Target, a putative tail protein from a viral metagenome: MNFSKYINLLYKNLGRDFNGVDCFGLLYLIFREERNIVLPDYTELKYSKEWYKHQENHIINNINDSWIRVSKPYKTYDAIIFYNFGRVSSFIANHIGMYIGDNKFIHIMENTTSRVNNLDSYWVSKLYGTIRYKEVS

Starting nanobody, numbered sequentially along the chain: QVQLVESGGGLVQAGGSLRLSCAASGFTFDFYAMAWYRQAPGKEREWVAAIAPWEGIAKYADSVKGRFTISRDNAKNTVYLQMNSLKPEDTAVYYCYVIKTGEYWGQGTQVTVSA

Computed backbone of the complex, before any changes:
Amino acid sequence: MNFSKYINLLYKNLGRDFNGVDCFGLLYLIFREERNIVLPDYTELKYSKEWYKHQENHIINNINDSWIRVSKPYKTYDAIIFYNFGRVSSFIANHIGMYIGDNKFIHIMENTTSRVNNLDSYWVSKLYGTIRYKEVS
Amino acid sequence: QVQLVESGGGLVQAGGSLRLSCAASGFTFDFYAMAWYRQAPGKEREWVAAIAPWEGIAKYADSVKGRFTISRDNAKNTVYLQMNSLKPEDTAVYYCYVIKTGEYWGQGTQVTVSA
């Protein structure tokens, strides 16, 4: 599996295509393009920039029964959820990426482009949990 | 109707130990990170420890590292704080915490550490 076409995408709040994505938008795009699955868009949740400062755990609150919680070993397409570890008073899950094999994940952060990182001790220290999309037959 | 109920507080001499428990109900416990905060008289509430769900890593404030251990039992919907080598400065009301559709706090349990 080659994810090179998803690297260096521009960040766009609520972006869901190759013109720009946000953190969930990257998962949405990859699922649509590689798996022919249209994930729920979640744009109706109307989150703002820095929504995690508004004391609501939106990512976790909106995990529905289309996803299962998983532990290692991870599989390609597993969503990896992180929280803002440096925020001592806040444990809101505020970032999501996708496992792409070989202990690597693809993701995008605000004011950056999409990139691949190793799931190293730095990123593991921010790990909230991992979920897998259920196949619908 | 998120509900958090702390227990296990009490009076203990310095160097002693206590184990706090927080029974949680009204939400899917094993989806959420849980935390302990404390508030000493005349001070702001401060974070003590946190534990992420399922494969989550425990994290601690510098003042309690090596002395306190947070853990969780998802089958019992309970989070614990094992407090060892207690000091008088650990005297506070200890609160269980979760963030979901807002911040949720227990009513707290008093810990008093005498010299």

The structures and effects described here were all computed, the effects by scoring the predicted binding interface, and none was measured.

### Ala52, Pro53 and Trp54

The first design changed three CDR2 residues of the starting nanobody: alanine 52 to phenylalanine, proline 53 to valine and tryptophan 54 to tyrosine. It was a better predicted binder and became the template. Ala52 had packed only on target Tyr83, whereas Phe52 also reached Phe91 and Tyr128. Tyr54 exchanged Arg69 and Gly129 for Ser71, Lys72, Tyr74 and Leu127. The larger aromatic surface at 52 may have outweighed the loss of the salt bridge between binder Asp30 and target Arg69, though the edits were not separated.

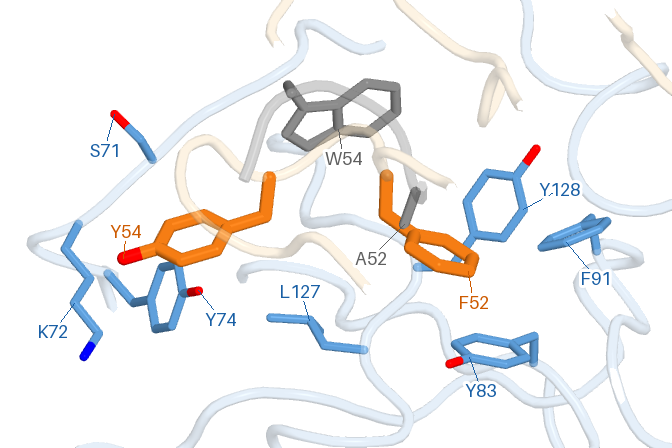
Tryptophan 54 to tyrosine and alanine 52 to phenylalanine, with the old side chains in gray, the new ones in orange and target residues including Tyr83, Phe91 and Tyr128 in blue. The close-ups each come from a single predicted structure, whose polar contacts are dashed; the text counts only contacts that most of the models share.

### Ala33 and Ile99

The next design combined alanine 33 to arginine in CDR1 with isoleucine 99 to threonine in CDR3. It scored far below the template in the predictions. Ala33 had packed on target Tyr128 and bonded to it through its backbone, while Ile99 had packed on Gln55, Phe91 and Ile92. The model gave no reliable placement for either new residue. One plausible cause is the large, charged arginine replacing a small residue beside Tyr128.

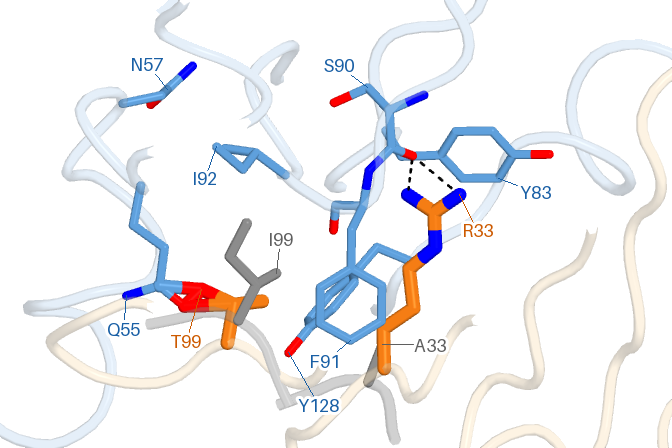
Isoleucine 99 to threonine and alanine 33 to arginine, near target Gln55, Phe91, Ile92 and Tyr128.

### Phe52, Val53, Ile99 and Lys100

Four edits came together here: phenylalanine 52 to proline and valine 53 to asparagine in CDR2, and isoleucine 99 to glycine and lysine 100 to serine in CDR3. Predicted affinity decreased greatly. In the template, Phe52 packed on target Tyr83, Phe91 and Tyr128, and Lys100 made backbone hydrogen bonds to Asn57 and Asn61. The new interface was not modelled confidently, so the fate of these contacts is unknown. Removing nonpolar side chains at both 52 and 99 probably contributed.

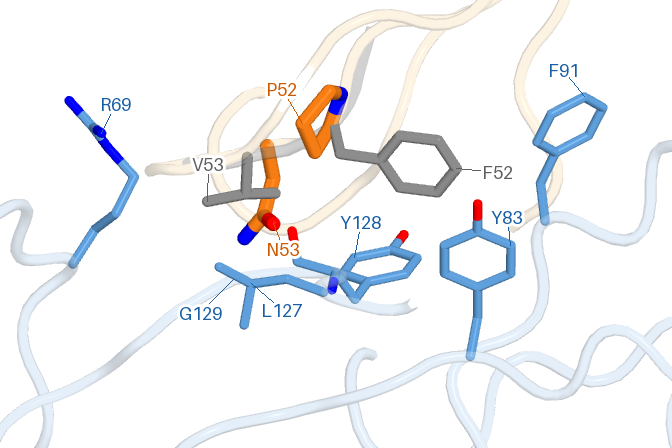
Valine 53 to asparagine and phenylalanine 52 to proline, laid onto the earlier design's pose, near target Tyr83, Phe91 and Tyr128.

### Asp30, Ala58, Ile99 and Thr101

This design carried aspartate 30 to glycine in CDR1, alanine 58 to threonine in CDR2, and isoleucine 99 to glycine and threonine 101 to glycine in CDR3. It was far inferior to the template by the predicted score. Asp30 and Thr101 had made only marginal contact with the target, and Ala58 none that was steady. Ile99 was the substantial contact, and glycine has no side chain with which to replace its packing on Phe91 and Ile92. That may explain part of the loss, but the pose was too uncertain to show it.

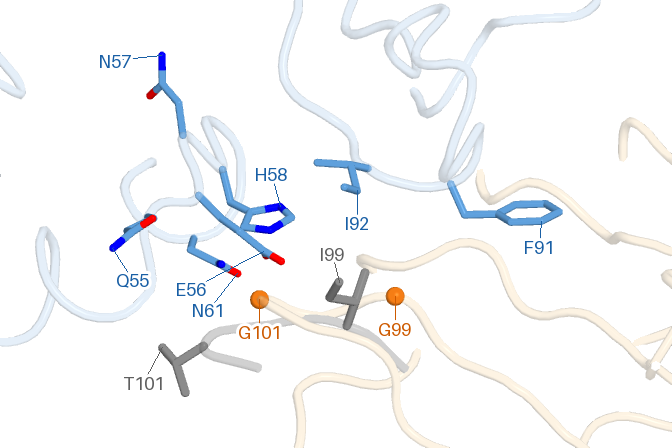
Isoleucine 99 to glycine and threonine 101 to glycine, near target Gln55, Glu56, Phe91 and Ile92.

### Phe52, Tyr97 and Lys100

Here the edits were phenylalanine 52 to tryptophan in CDR2, with tyrosine 97 to valine and lysine 100 to asparagine in CDR3. The combination was predicted to be strongly deleterious. Tyr97 had packed on target Phe91, and valine offers no aromatic ring for that contact. This is a possible reason only, because the design had no dependable pose and the bulkier Trp52 was not tested alone.

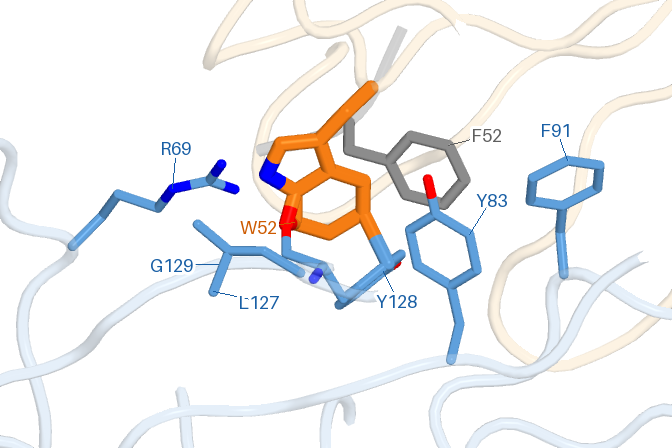
Phenylalanine 52 to tryptophan, near target Tyr83, Phe91, Leu127 and Tyr128.

### Phe31, Ala33 and Ile99

Phenylalanine 31 to tryptophan and alanine 33 to aspartate, both in CDR1, were joined by isoleucine 99 to tyrosine in CDR3. The result was a poorer predicted binder. Trp31 kept the packing on target Ile63, Arg69 and Ile131 and added a backbone hydrogen bond to Tyr128. Tyr99 still packed on Phe91 and Ile92. Asp33, however, gave up the contacts with Tyr128 for a hydrogen bond to Tyr83 and packing on Phe91. A charge set against nonpolar Phe91 may have been costly.

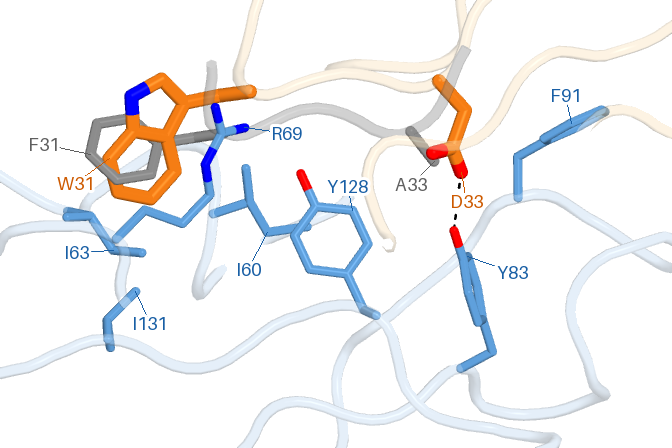
Phenylalanine 31 to tryptophan and alanine 33 to aspartate, near target Ile63, Tyr83, Phe91 and Tyr128.

### Phe52 and Tyr54

Two CDR2 residues changed: phenylalanine 52 to alanine and tyrosine 54 to tryptophan. Predicted affinity fell far below that of the template. Ala52 made only slight contact with target Tyr83 and Tyr128, and lost Phe91. Trp54 packed on Arg69, Val70, Ser71 and Leu127, so it remained engaged. The small side chain at 52 is the likelier weakness, since it could not fill the space phenylalanine had occupied.

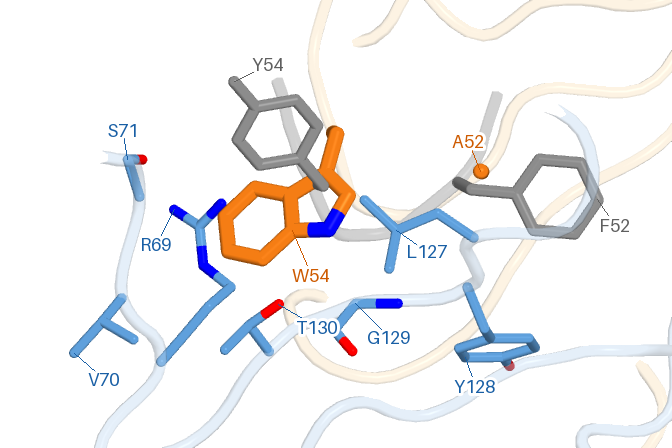
Tyrosine 54 to tryptophan and phenylalanine 52 to alanine, near target Arg69, Val70, Ser71 and Leu127.

### Phe31, Ala33 and Thr101

This set comprised phenylalanine 31 to histidine and alanine 33 to leucine in CDR1, and threonine 101 to valine in CDR3. By the predicted score it was much inferior. Phe31 had packed on target Ile63, Arg69 and Ile131. Histidine is more polar and suits the two isoleucines less well, which may have mattered. No trustworthy interface was available to test this.

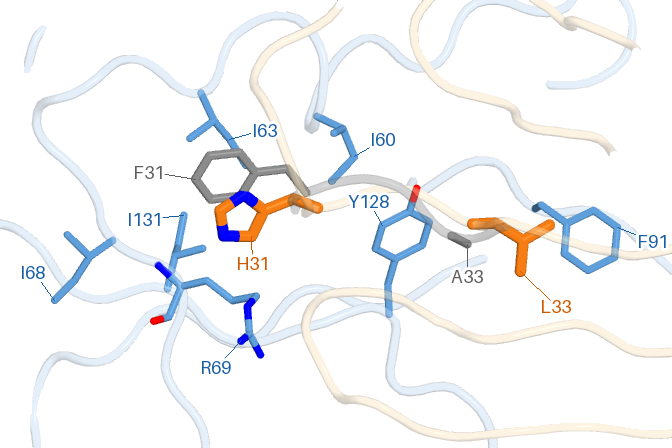
Phenylalanine 31 to histidine and alanine 33 to leucine, laid onto the earlier design's pose, near target Ile63, Arg69, Tyr128 and Ile131.

### Phe31, Tyr32, Lys59 and Gly102

The edits were phenylalanine 31 to histidine and tyrosine 32 to aspartate in CDR1, lysine 59 to arginine in CDR2 and glycine 102 to arginine in CDR3. Together they were predicted to be severely deleterious. Tyr32 had packed on target Ile60 and hydrogen-bonded to Asn61, and Gly102 had paired with Gln55 backbone to backbone. A charged aspartate beside nonpolar Ile60 is one likely problem, although the modelled pose was too unsure to confirm it.

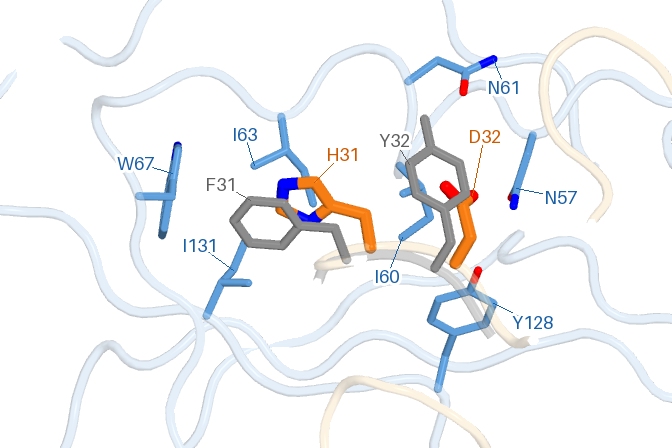
Phenylalanine 31 to histidine and tyrosine 32 to aspartate, laid onto the earlier design's pose, near target Ile60, Asn61 and Ile63.

### Val53 and Ile57

In CDR2, valine 53 to proline, which restored the starting residue, was paired with isoleucine 57 to arginine. This design scored above the template in the predictions, and both edits were carried forward. Pro53 kept its packing on target Tyr128 but lost Arg69, Gly129 and a backbone pairing. Ile57 had only packed on Leu127, while the side chain of Arg57 hydrogen-bonded to the backbone of Val124, Ser125 and Leu127. Those new polar contacts probably compensated for what was lost at 53.

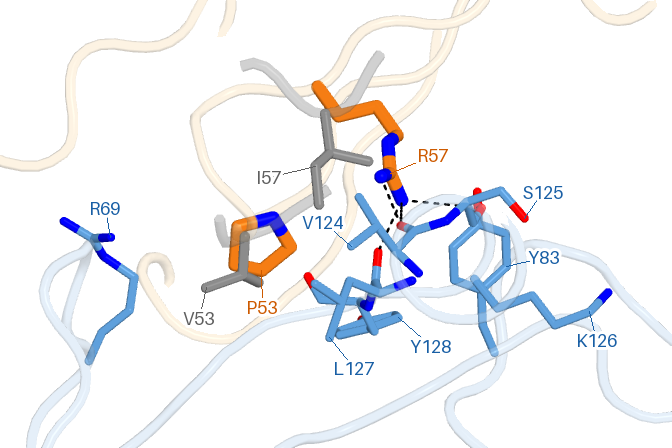
Valine 53 to proline and isoleucine 57 to arginine, near target Val124, Ser125, Leu127 and Tyr128.

### Phe31, Tyr32, Tyr54 and Gly102

Against the new template, phenylalanine 31 to tyrosine and tyrosine 32 to isoleucine in CDR1 were combined with tyrosine 54 to lysine in CDR2 and glycine 102 to glutamate in CDR3. Predicted affinity dropped sharply. Tyr54 had been packing on target Val124 and Leu127, a nonpolar setting to which a charged lysine seems poorly suited. With no well-defined pose, the four edits cannot be told apart.

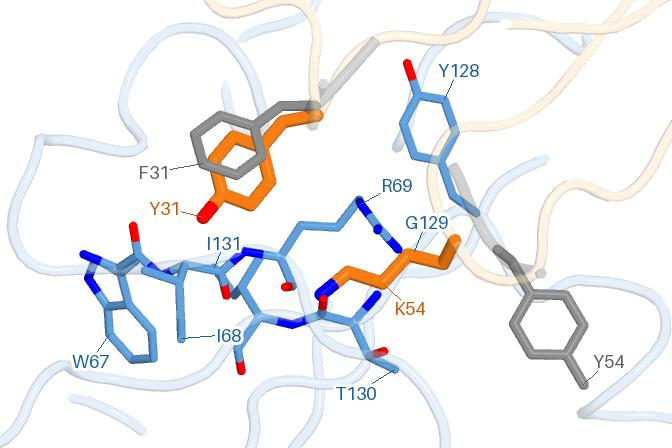
Phenylalanine 31 to tyrosine and tyrosine 54 to lysine, laid onto the earlier design's pose, near target Ile68, Arg69, Tyr128 and Ile131.

### Asp30, Lys59 and Ile99

This design held one edit in each loop: aspartate 30 to glutamate, lysine 59 to glutamine and isoleucine 99 to valine. It was predicted to be neutral, and the template was kept. Glu30 packed on target Arg69, Gln59 preserved the hydrogen bond to Tyr83, and Val99 held Gln55, Ile92 and the backbone bond to Asn57 while losing Phe91. The replacements were chemically similar enough, it seems, to leave the interface largely intact.

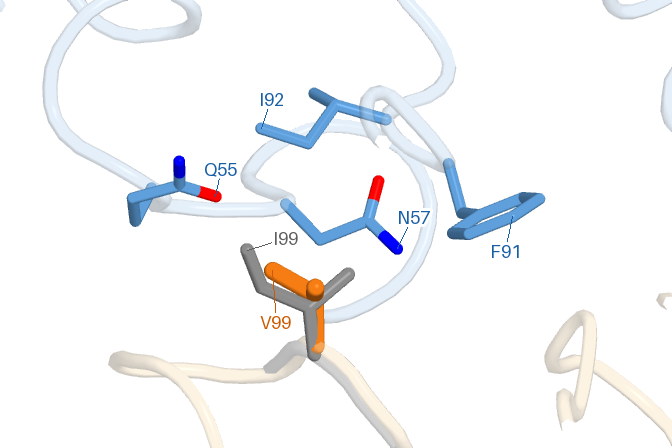
Isoleucine 99 to valine, near target Gln55, Asn57, Phe91 and Ile92.

### Phe31, Tyr32, Tyr97 and Ile99

Phenylalanine 31 to valine and tyrosine 32 to leucine in CDR1 were introduced with tyrosine 97 to valine and isoleucine 99 to tyrosine in CDR3. The design was a far poorer predicted binder. Val31 lost target Ile63, Ile68, Arg69 and Ile131, keeping only a contact with Ile60, and Val97 no longer held Phe91. Tyr99 still packed on Phe91 and Ile92. Replacing two aromatic residues with smaller valines probably left too little packing.

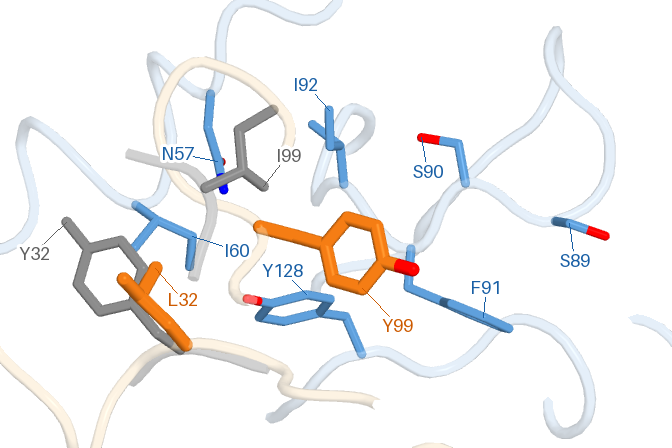
Isoleucine 99 to tyrosine and tyrosine 32 to leucine, near target Ile60, Ser90, Phe91 and Ile92.

### Ala33, Tyr54, Gly102 and Glu103

The edits here were alanine 33 to leucine in CDR1, tyrosine 54 to asparagine in CDR2, and glycine 102 to alanine and glutamate 103 to tyrosine in CDR3. The predicted score was below the template's. Leu33 and Ala102 kept their backbone bonds to target Tyr128 and Gln55, and Asp30 regained its salt bridge with Arg69. Asn54 bonded to the backbone of Val70 and Thr130 but gave up Val124 and Leu127. Its smaller, polar side chain may have been a poor exchange for tyrosine's packing.

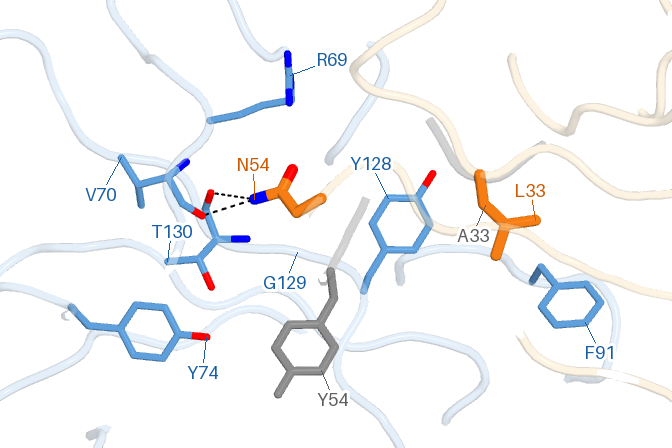
Tyrosine 54 to asparagine and alanine 33 to leucine, near target Arg69, Val70, Phe91 and Tyr128.

### Phe31, Tyr32, Glu55 and Tyr97

Four conservative edits were combined: phenylalanine 31 to isoleucine, tyrosine 32 to phenylalanine, glutamate 55 to aspartate in CDR2 and tyrosine 97 to phenylalanine. Even so, they were predicted to be highly deleterious. Phe97 still packed on target Phe91, Phe32 on Ile60, and Asp55 found Ser71. Ile31 lost Ile68, Arg69 and Ile131, perhaps because it lacks the reach of an aromatic ring. The contacts do not fully account for so large a fall.

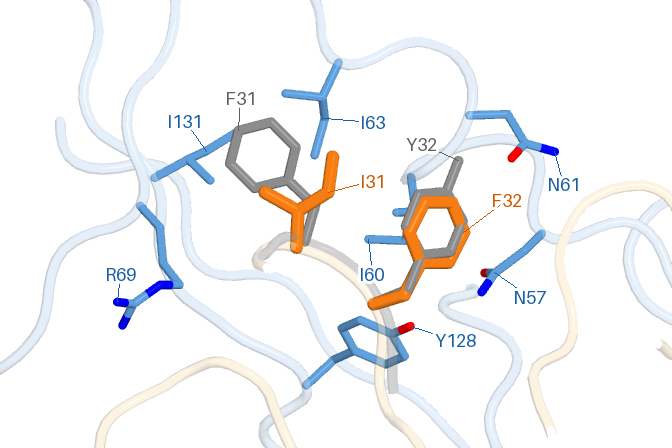
Phenylalanine 31 to isoleucine and tyrosine 32 to phenylalanine, near target Ile60, Asn61, Ile63 and Arg69.

### Tyr54 and Lys59

Tyrosine 54 to tryptophan and lysine 59 to phenylalanine were made together in CDR2. The pair was inferior to the template by the predicted score. Trp54 gained packing on target Arg69, Gly129 and Ile131 but left Val124 and Leu127. Phe59 barely met Tyr83, having no polar group to restore lysine's hydrogen bond, which may have contributed.

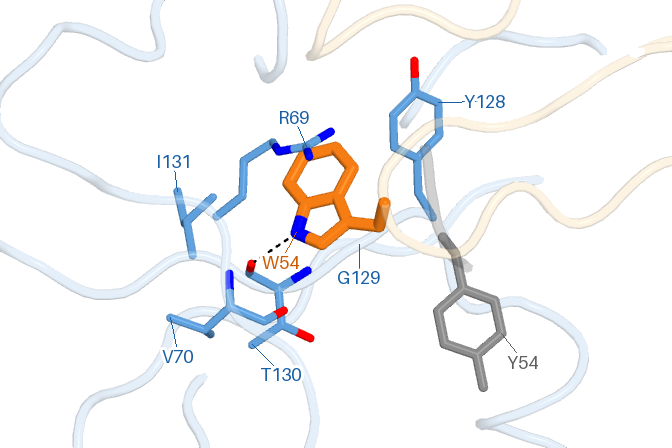
Tyrosine 54 to tryptophan, with the old binder laid onto the new pose, near target Arg69, Val70, Tyr128 and Ile131.

### Tyr32, Phe52, Ile99 and Thr101

This design combined tyrosine 32 to isoleucine in CDR1, phenylalanine 52 to tyrosine in CDR2, and isoleucine 99 to methionine and threonine 101 to serine in CDR3. Predicted affinity increased, and all four edits were retained. Ile32 kept target Ile60 but lost the hydrogen bond to Asn61, which Lys100 now supplied. Tyr52 gave up Phe91 and bonded to the backbone of Ser90, Met99 maintained the nonpolar contacts of Ile99, and Ser101 bonded to Glu56. The added polar contacts may have offset those lost.

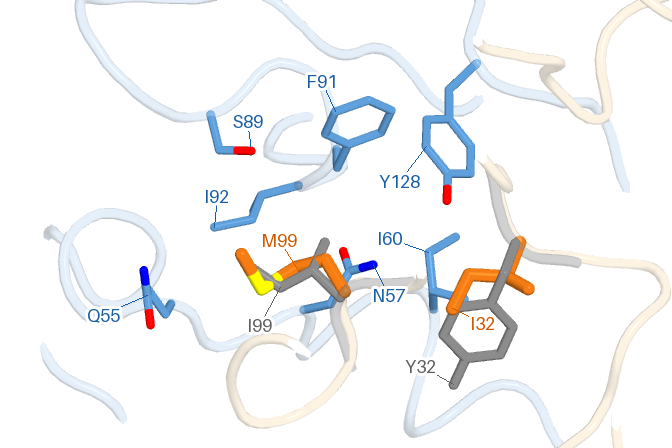
Isoleucine 99 to methionine and tyrosine 32 to isoleucine, near target Gln55, Ile60, Phe91 and Ile92.

### The overall best

That last design was the best by prediction, scoring far above the starting nanobody: QVQLVESGGGLVQAGGSLRLSCAASGFTFDFIAMAWYRQAPGKEREWVAAIYPYEGRAKYADSVKGRFTISRDNAKNTVYLQMNSLKPEDTAVYYCYVMKSGEYWGQGTQVTVSA

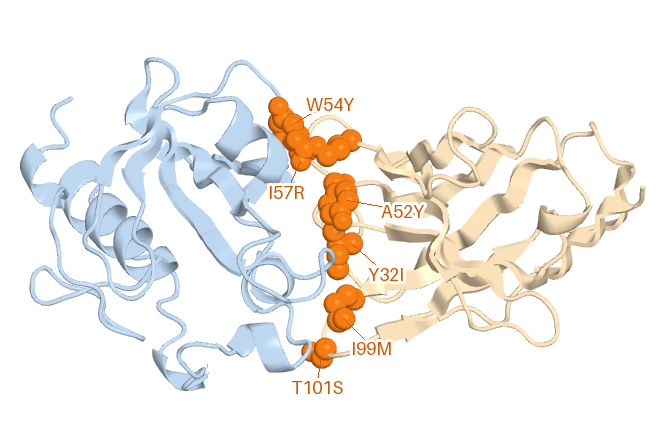
The whole final complex, with the target in pale blue, the binder in pale orange and the side chains that differ from the start as orange spheres.

### What this target wants from a binder

Most edits were tested in groups, so these are tendencies that the predictions favor. In CDR1, they favor phenylalanine at 31, against target Ile63, Arg69 and Ile131, since every replacement came in a design that scored lower. Small alanine suits 33, where arginine, aspartate and leucine all accompanied losses. Position 32 needs nonpolar contact with Ile60; isoleucine can serve, though it also appeared in a failed combination.

In CDR2, phenylalanine or tyrosine suits 52, near Tyr83 and Tyr128, and alanine appears too small. Tyrosine is favored at 54, and arginine at 57 for its bonds to the target's backbone. Position 59 seems to need a side chain able to hydrogen-bond to Tyr83.

In CDR3, a medium-sized nonpolar residue fits 99, against Gln55 and Ile92: isoleucine, valine or methionine, but not glycine or threonine. Tyr97, Lys100 and Gly102 are best left alone, as their replacements appeared only in weaker designs. Above all, the predictions advise against placing charge on the nonpolar patches or trimming the aromatic side chains that cover them.